The starting design is a 120-residue nanobody (VHH) modelled against the UPF0102 protein U2P91_02715 from Eubacteriales. A structure prediction model supplies every structure and binding outcome described here, and none is measured. Numbering is sequential along each chain, not by an antibody scheme.

Target sequence: MKTHNLKKGKAGEALAVTFLENINHRICQMNYKKPSGEIDLITQDGDTLVFVEVKYRKNLDYGYPREAVNRAKQKRIAKTALWYLKEKQLDDVSVRFDVIEIYYGLDGEQVINHFENAFSF

Starting nanobody: QVQLQESGGGLVQAGGSLRLSCAASGSLSSLRLVGWYRQAPGKQRELLASIFSDGDTDYADSVKDRFTISRDNAKNTVYLQINSLKPEDTAVYYCNSLGPANEDSSGLYWGQGTQVTVSS

Backbone model:
């Protein structure tokens, strides 16, 4: 199961990339890591730079609520975004924090949900 | 629109201290995430510290033992205490805030900077 989860993580990122490109995002960076944290995907949506968290929701257990990115994770993403912006010398940009949720439905169909501006500061 | 103003810079002898302030004007909304930066002549701007509205902080390793970021939410102001100053700390110091820009996005809001000059 641990090996399965690792492959799902990489597969989930690839699915998120395909999904975002299909809605005209340009991929700027994948798996950006700093001591402050990591960001799964960084994309450009028009004039907006988008920091994307990719979540793989476990299969359909009844009663499992959709879980928001917790506050500690949101802060790590935001701190890491500041480092990215400094590294790229992007002083005057619009930014957004999105979540891509991926799971398989009861019939095995792949479901991708995109939550724009899922959290803000 | 949020406008940021840095203050508290000046000329100081090595070993001295300064307290820099980053104050918001034109809005009463709290500063949710503020970063302090500096840029020495001919160098790239560097991130020194950041603070969230609830007081959670982050520091660059290069300054974590000499600099302290803090905030006073009642005054809508963020401070950077800079101690044990060295000539290499000479720079323009800037603050920024990540805050609302449009209904579905955030933007970076920068101050104009305050000069810190450390004499030997």
């Amino acid at each position: 199961m641990k090996t399965h989860n690792l492959k799902k993580g990489k597969a989930g990122e690839a699915l998120a990339v395909t999904f975002l490109e299909n809605i005209n995002h340009r991929i700027c960076q994948m798996n950006y890591k700093k001591p402050s944290g990591e960001i799964d995907l960084i994309t450009q949506d028009g004039d907006t730079l988008v920091f994307v968290e990719v979540k793989y929701r476990k299969n359909l257990d009844y009663g499992y609520p959709r879980e928001a990115v917790n506050r500690a994770k949101q802060k790590r993403i935001a701190k890491t975004a500041l480092w990215y912006l400094k590294e790229k010398q992007l002083d005057d940009v619009s930014v957004r924090f999105d979540v891509i949720e991926i799971y398989y439905g009861l019939d095995g169909e792949q479901v991708i949900n995109h939550f724009e501006n899922a959290f803000s500061f | 629109q949020v406008q940021l103003q840095e203050s508290g810079g000046g000329l100081v002898q090595a070993g001295g201290s300064l307290r820099l302030s980053c104050a918001a004007s034109g809005s009463l909304s709290s500063l949710r995430l503020v970063g302090w930066y500096r840029q020495a002549p001919g160098k790239q701007r560097e991130l020194l510290a950041s603070i969230f509205s609830d007081g959670d902080t982050d520091y660059a390793d290069s300054v974590k033992d000499r600099f302290t970021i803090s905030r006073d939410n009642a005054k809508n102001t963020v401070y950077l205490q800079i101690n044990s100053l060295k000539p290499e700390d000479t720079a323009v110091y800037y603050c920024n805030s990540l805050g609302p820009a449009n209904e579905d996005s955030s933007g970076l809001y920068w101050g104009q900077g305050t000069q810190v000059t450390v004499s030997s």

The binder's L33, L47 and F52 lie against a target helix running through K75, A78, K79, L82 and W83, while its D54 and D56 form salt bridges with the lysines. In CDR3, L98 packs against target V95 and F97, and S106 pairs backbone to backbone with V95. Binder R45, L108 and W110 gather around target D91. Each candidate carries replacements in the binder and is compared with the baseline, the best design so far.

## Candidate 1: S105Y

S105, in CDR3, only grazes target S94, V95 and N117. With tyrosine here, predicted binding is much weaker. The model cannot place the binder reliably, so the cause is unclear, though the ring may be hard to accommodate in this version of the loop.

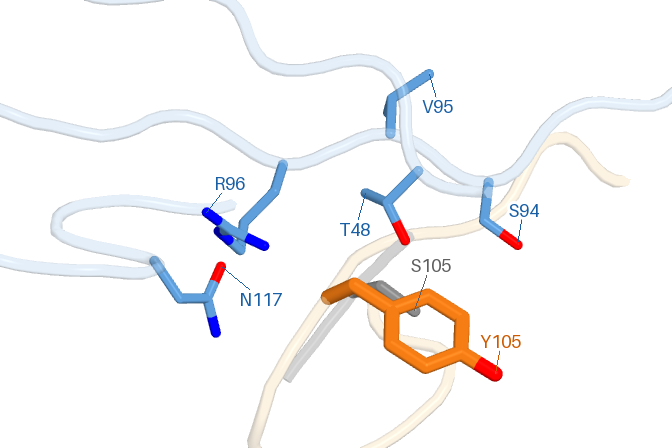
S105Y near target S94, V95 and N117, with the old side chain gray, the new one orange and target residues blue. Dashes in these pictures mark polar contacts in a single prediction; the text counts only contacts that most of the models share.

## Candidate 2: L108I

CDR3 residue L108 rests on target L85 and D91. Isoleucine is predicted to be very harmful, and no dependable complex emerges. The two residues are equally large, which suggests that branching next to the backbone suits this site poorly.

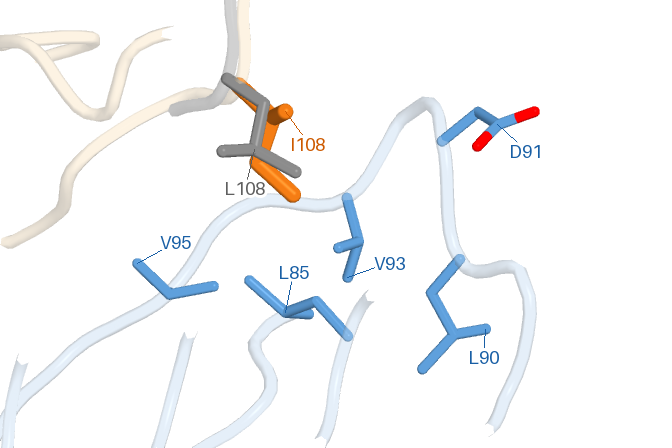
L108I beside target L85, D91 and V93.

## Candidate 3: F52L/L98I

F52, in CDR2, covers target K75, A78, K79 and F121, and L98 contacts V95 and F97. The candidate ranks far lower, with an uncertain binding position. Both replacements reshape hydrophobic contacts, and their effects cannot be separated here.

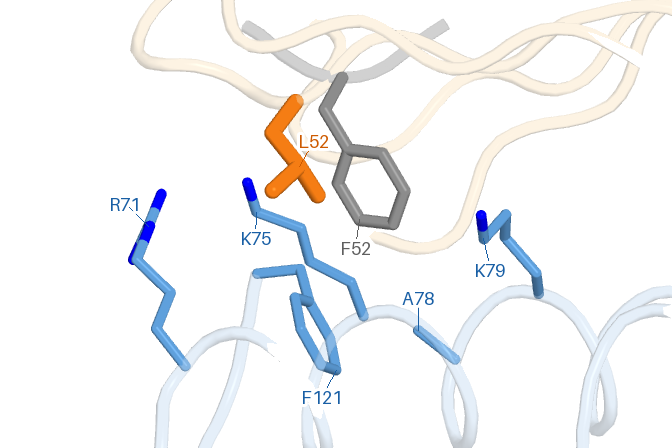
F52L among target K75, A78, K79 and F121.

## Candidate 4: D104R

D104, in CDR3, brushes target R96 and N117. Reversing its charge is predicted to improve binding, and R104 enters the baseline. The arginine forms a salt bridge with target E116. That pairing may account for the gain, as may removing a negative charge near the glutamate.

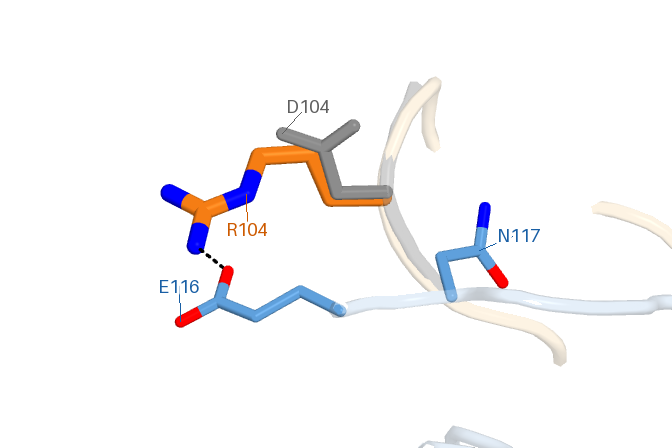
D104R with target E116 and N117.

## Candidate 5: L33A/F52L/S105G/G107K

L33, in CDR1, packs against target A78 and L82, and F52 against K75, K79 and F121. S105 lightly touches target T48, S94 and V95, and G107 skims V93. Together the replacements are predicted to impair binding severely.

L52 keeps the same partners and K107 gains a salt bridge with target D92, but A33 and G105 hardly reach the target. Despite new hydrogen bonds elsewhere, the L98 contact with target F97, the L108 contact with D91 and the R104 bridge all disappear. Lost packing plausibly outweighs the polar gains.

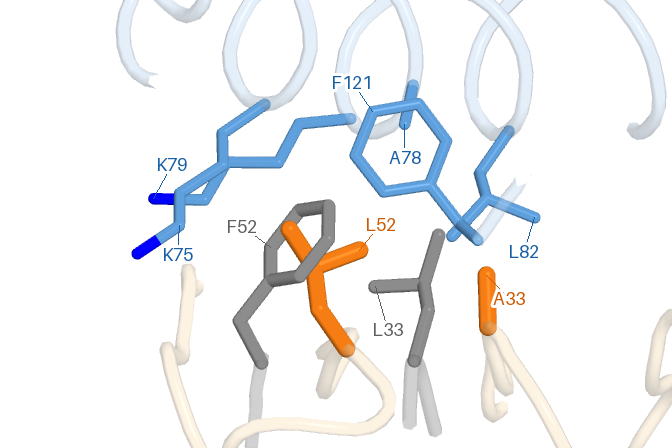
F52L and L33A facing target K75, A78, K79, L82 and F121.

## Candidate 6: L33I/D56L/L98I/L108S

The binder's three leucines contact target A78 and L82 (L33), F97 (L98), and L85 and D91 (L108). D56, in CDR2, pairs with target K75 and K79. Predicted binding is far weaker, and the model settles on no clear arrangement. Losing a charge pair while altering three packing residues may be too disruptive, but no single culprit can be identified.

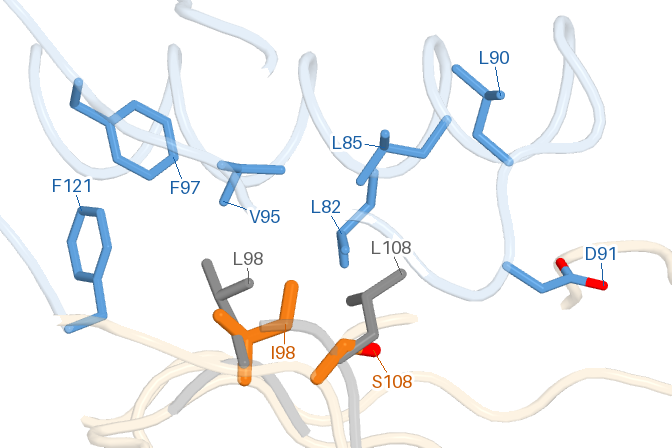
L108S and L98I, laid onto the earlier design's pose, near target L85, D91, V95 and F97.

## Candidate 7: L98I/S105H

In the baseline, L98 leans on target F97, and S105 is in marginal contact with T48, S94 and V95. This pair ranks much lower. H105 hydrogen-bonds to target T48 and packs against T48 and R96, while I98 trades F97 for L82. All three candidates containing I98 fare badly, suggesting a preference for leucine, although I98 is never tested alone.

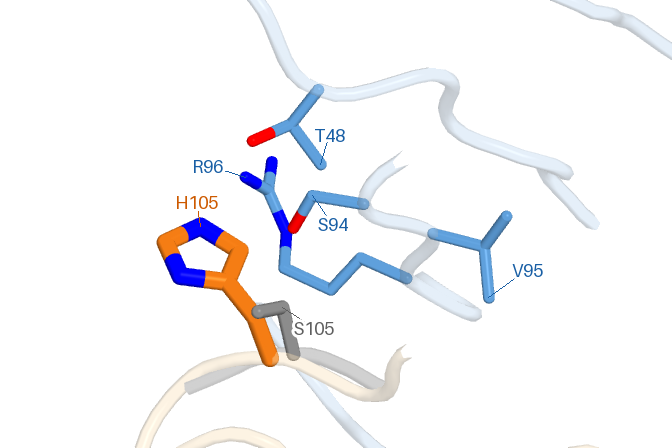
S105H beside target T48, S94, V95 and R96.

## Candidate 8: F52L/R104S/S105Y/S106W

F52 lies on target K75, K79 and F121, R104 bridges to E116, S105 sits loosely by T48, S94 and V95, and S106 makes the backbone bond to V95. Predicted binding is stronger, and all four replacements are carried forward.

W106 keeps the backbone bond, packs against target V95, F97 and F121, and hydrogen-bonds to N117. Y105 rests on target S94 and L52 retains its partners, while S104 gives up the salt bridge. Burying the large indole among hydrophobic residues is a likely benefit, though it is not isolated. Y105, very harmful alone in the predictions, is accommodated here, so its effect appears to depend on context.

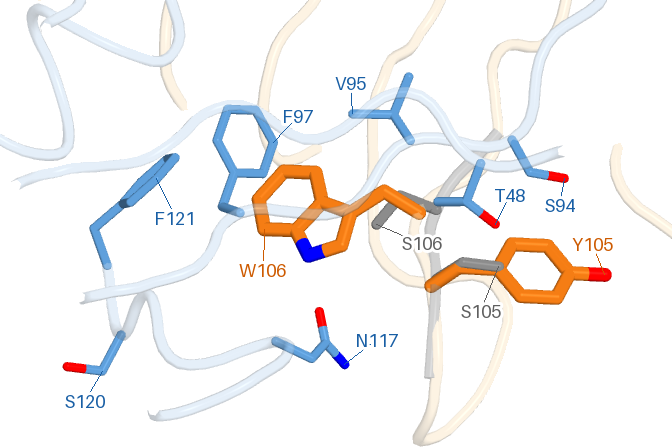
S106W and S105Y with target S94, V95, F97, N117 and F121.

## Candidate 9: S104W

S104 makes only glancing contact with target R96 and N117. Tryptophan is predicted to be harmless but no help, and the baseline stands. The ring engages those residues just as faintly, probably because it finds no pocket to fill.

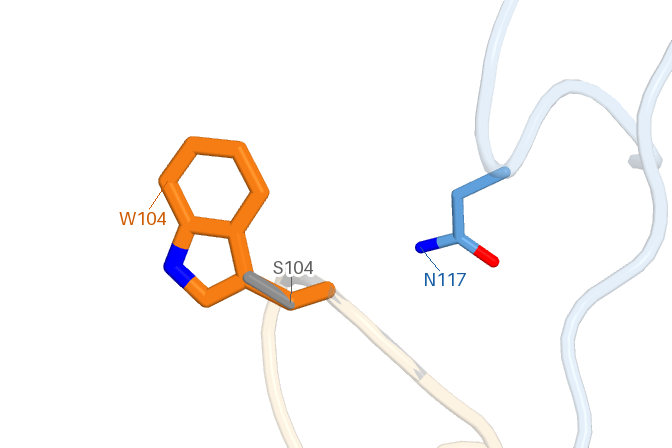
S104W near target N117.

## Candidate 10: E103P/S104R

E103, in CDR3, makes a backbone hydrogen bond to target N117, and S104 grazes R96 and N117. Predicted binding is essentially unchanged, so neither replacement is kept. P103 preserves the bond, which apparently does not need the glutamate side chain. R104 does not recover its bridge to target E116 in this loop.

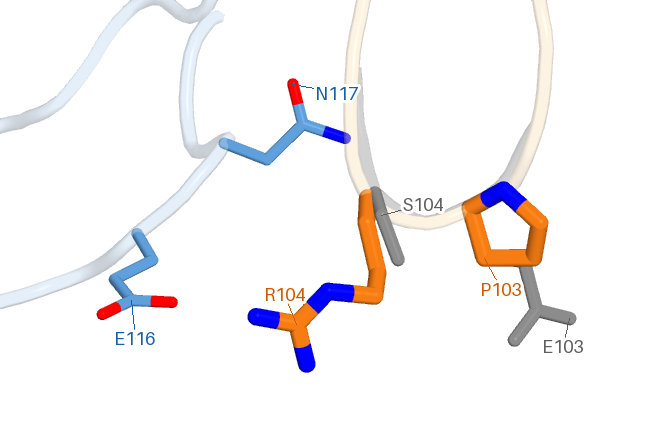
S104R and E103P beside target E116 and N117.

## Candidate 11: D54Y/L98M/E103T/L108H

D54, in CDR2, forms a salt bridge with target K75, and L98 packs against L82, V95 and F97. E103 bonds to target N117 through its backbone, and L108 touches D91. The combination is predicted to be highly harmful and yields no trustworthy placement. The lost charge pair or either leucine replacement could be responsible.

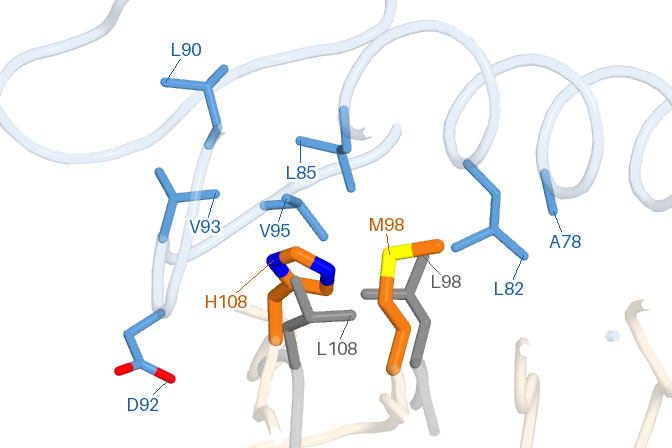
L98M and L108H among target L82, L85, V93 and V95.

## Candidate 12: G99Q/S104R

G99, in CDR3, has no lasting contact with the target, and S104 is at the fringe of target R96 and N117. The candidate ranks higher and becomes the baseline. Neither new side chain adds a firm contact, and binder L33 shifts from target K79 to F121. The contacts do not explain the gain, though replacing a flexible glycine might steady the loop.

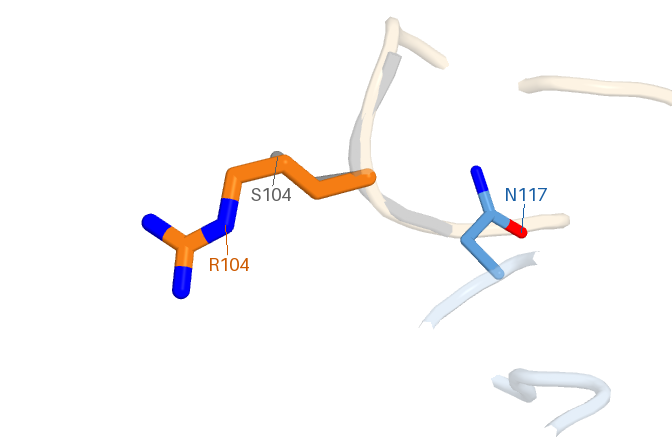
S104R next to target N117.

## Candidate 13: R32N/W106Y

R32, in CDR1, packs against target F121. W106 contacts target V95, F97 and F121 and hydrogen-bonds to N117. The pair is predicted to impair binding. N32 still reaches F121, and Y106 keeps the backbone bond to V95 and the packing on both phenylalanines. However, Y106 loses the V95 packing and the N117 bond, making the smaller ring the likelier cause.

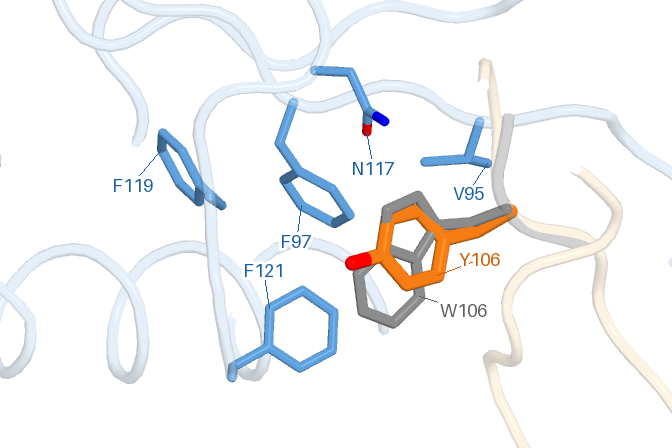
W106Y among target V95, F97, N117 and F121.

## Candidate 14: D58Q

D58, in CDR2, hydrogen-bonds to target W83. With glutamine, the design ranks about level with the baseline, which is retained. Q58 lies against target S36 instead, suggesting that the original bond is dispensable or that the new contact offsets its loss.

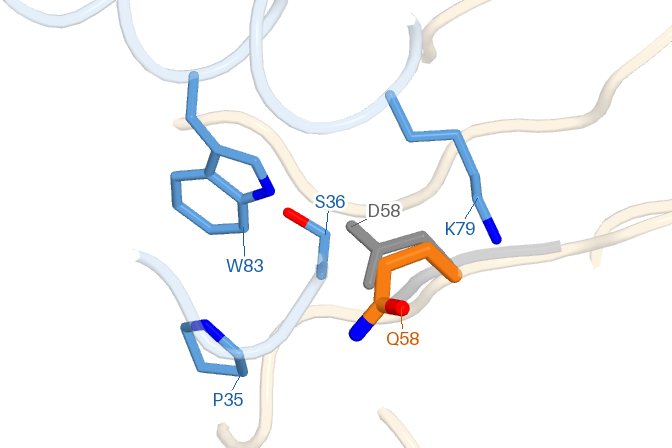
D58Q near target S36, K79 and W83.

## Candidate 15: D56Y

D56 forms a salt bridge with target K79. Tyrosine makes predicted binding weaker. Y56 packs against the lysine but cannot balance its charge, and binder A60 loses contact with target W83. This lysine-bearing stretch of helix seems better served by a carboxylate.

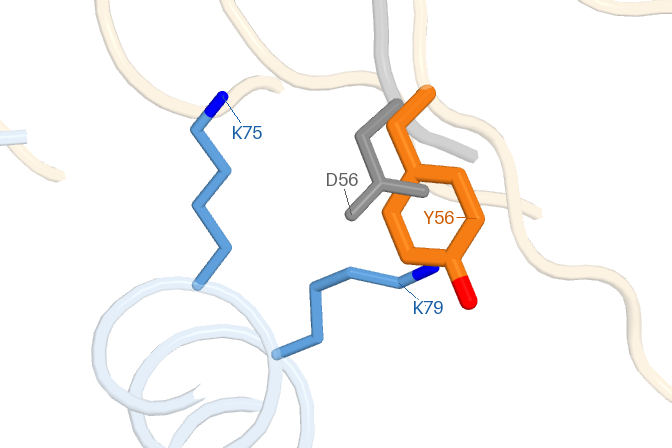
D56Y beside target K75 and K79.

## What the predictions favor

The best design overall is candidate 12, which differs from the start by F52L/G99Q/D104R/S105Y/S106W. It ranks far higher than the starting nanobody, and its interface is modelled with confidence.

Final nanobody: QVQLQESGGGLVQAGGSLRLSCAASGSLSSLRLVGWYRQAPGKQRELLASILSDGDTDYADSVKDRFTISRDNAKNTVYLQINSLKPEDTAVYYCNSLQPANERYWGLYWGQGTQVTVSS

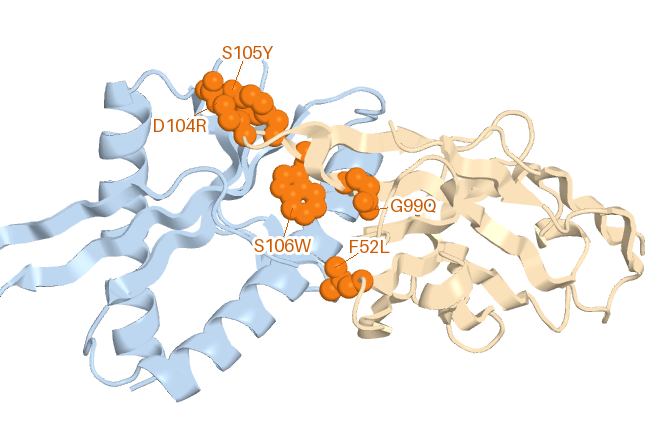
The final complex, with the target pale blue, the binder pale orange and side chains that differ from the start as orange spheres.

The predictions favor hydrophobic packing across target L82, V95, F97 and F121, supplied by leucines at binder positions 33 and 98 and a tryptophan at 106, whose backbone also pairs with V95. Around target D91, the leading designs keep binder R45, L108 and W110. Target K75 and K79 are met by binder D54 and D56, with the clearest evidence for an acid at 56, and leucine suffices at neighboring position 52.

Binder positions 58, 103 and 104 appear more permissive, although arginine outranks aspartate at 104. Tyrosine at 105 is favored only alongside the replacements that accompany it. The predictions argue against isoleucine at 108, an aromatic ring at 56 and, on evidence from combined replacements only, reshaping L33 or L98 or shrinking W106. New polar contacts do not appear to compensate for disturbing this hydrophobic core.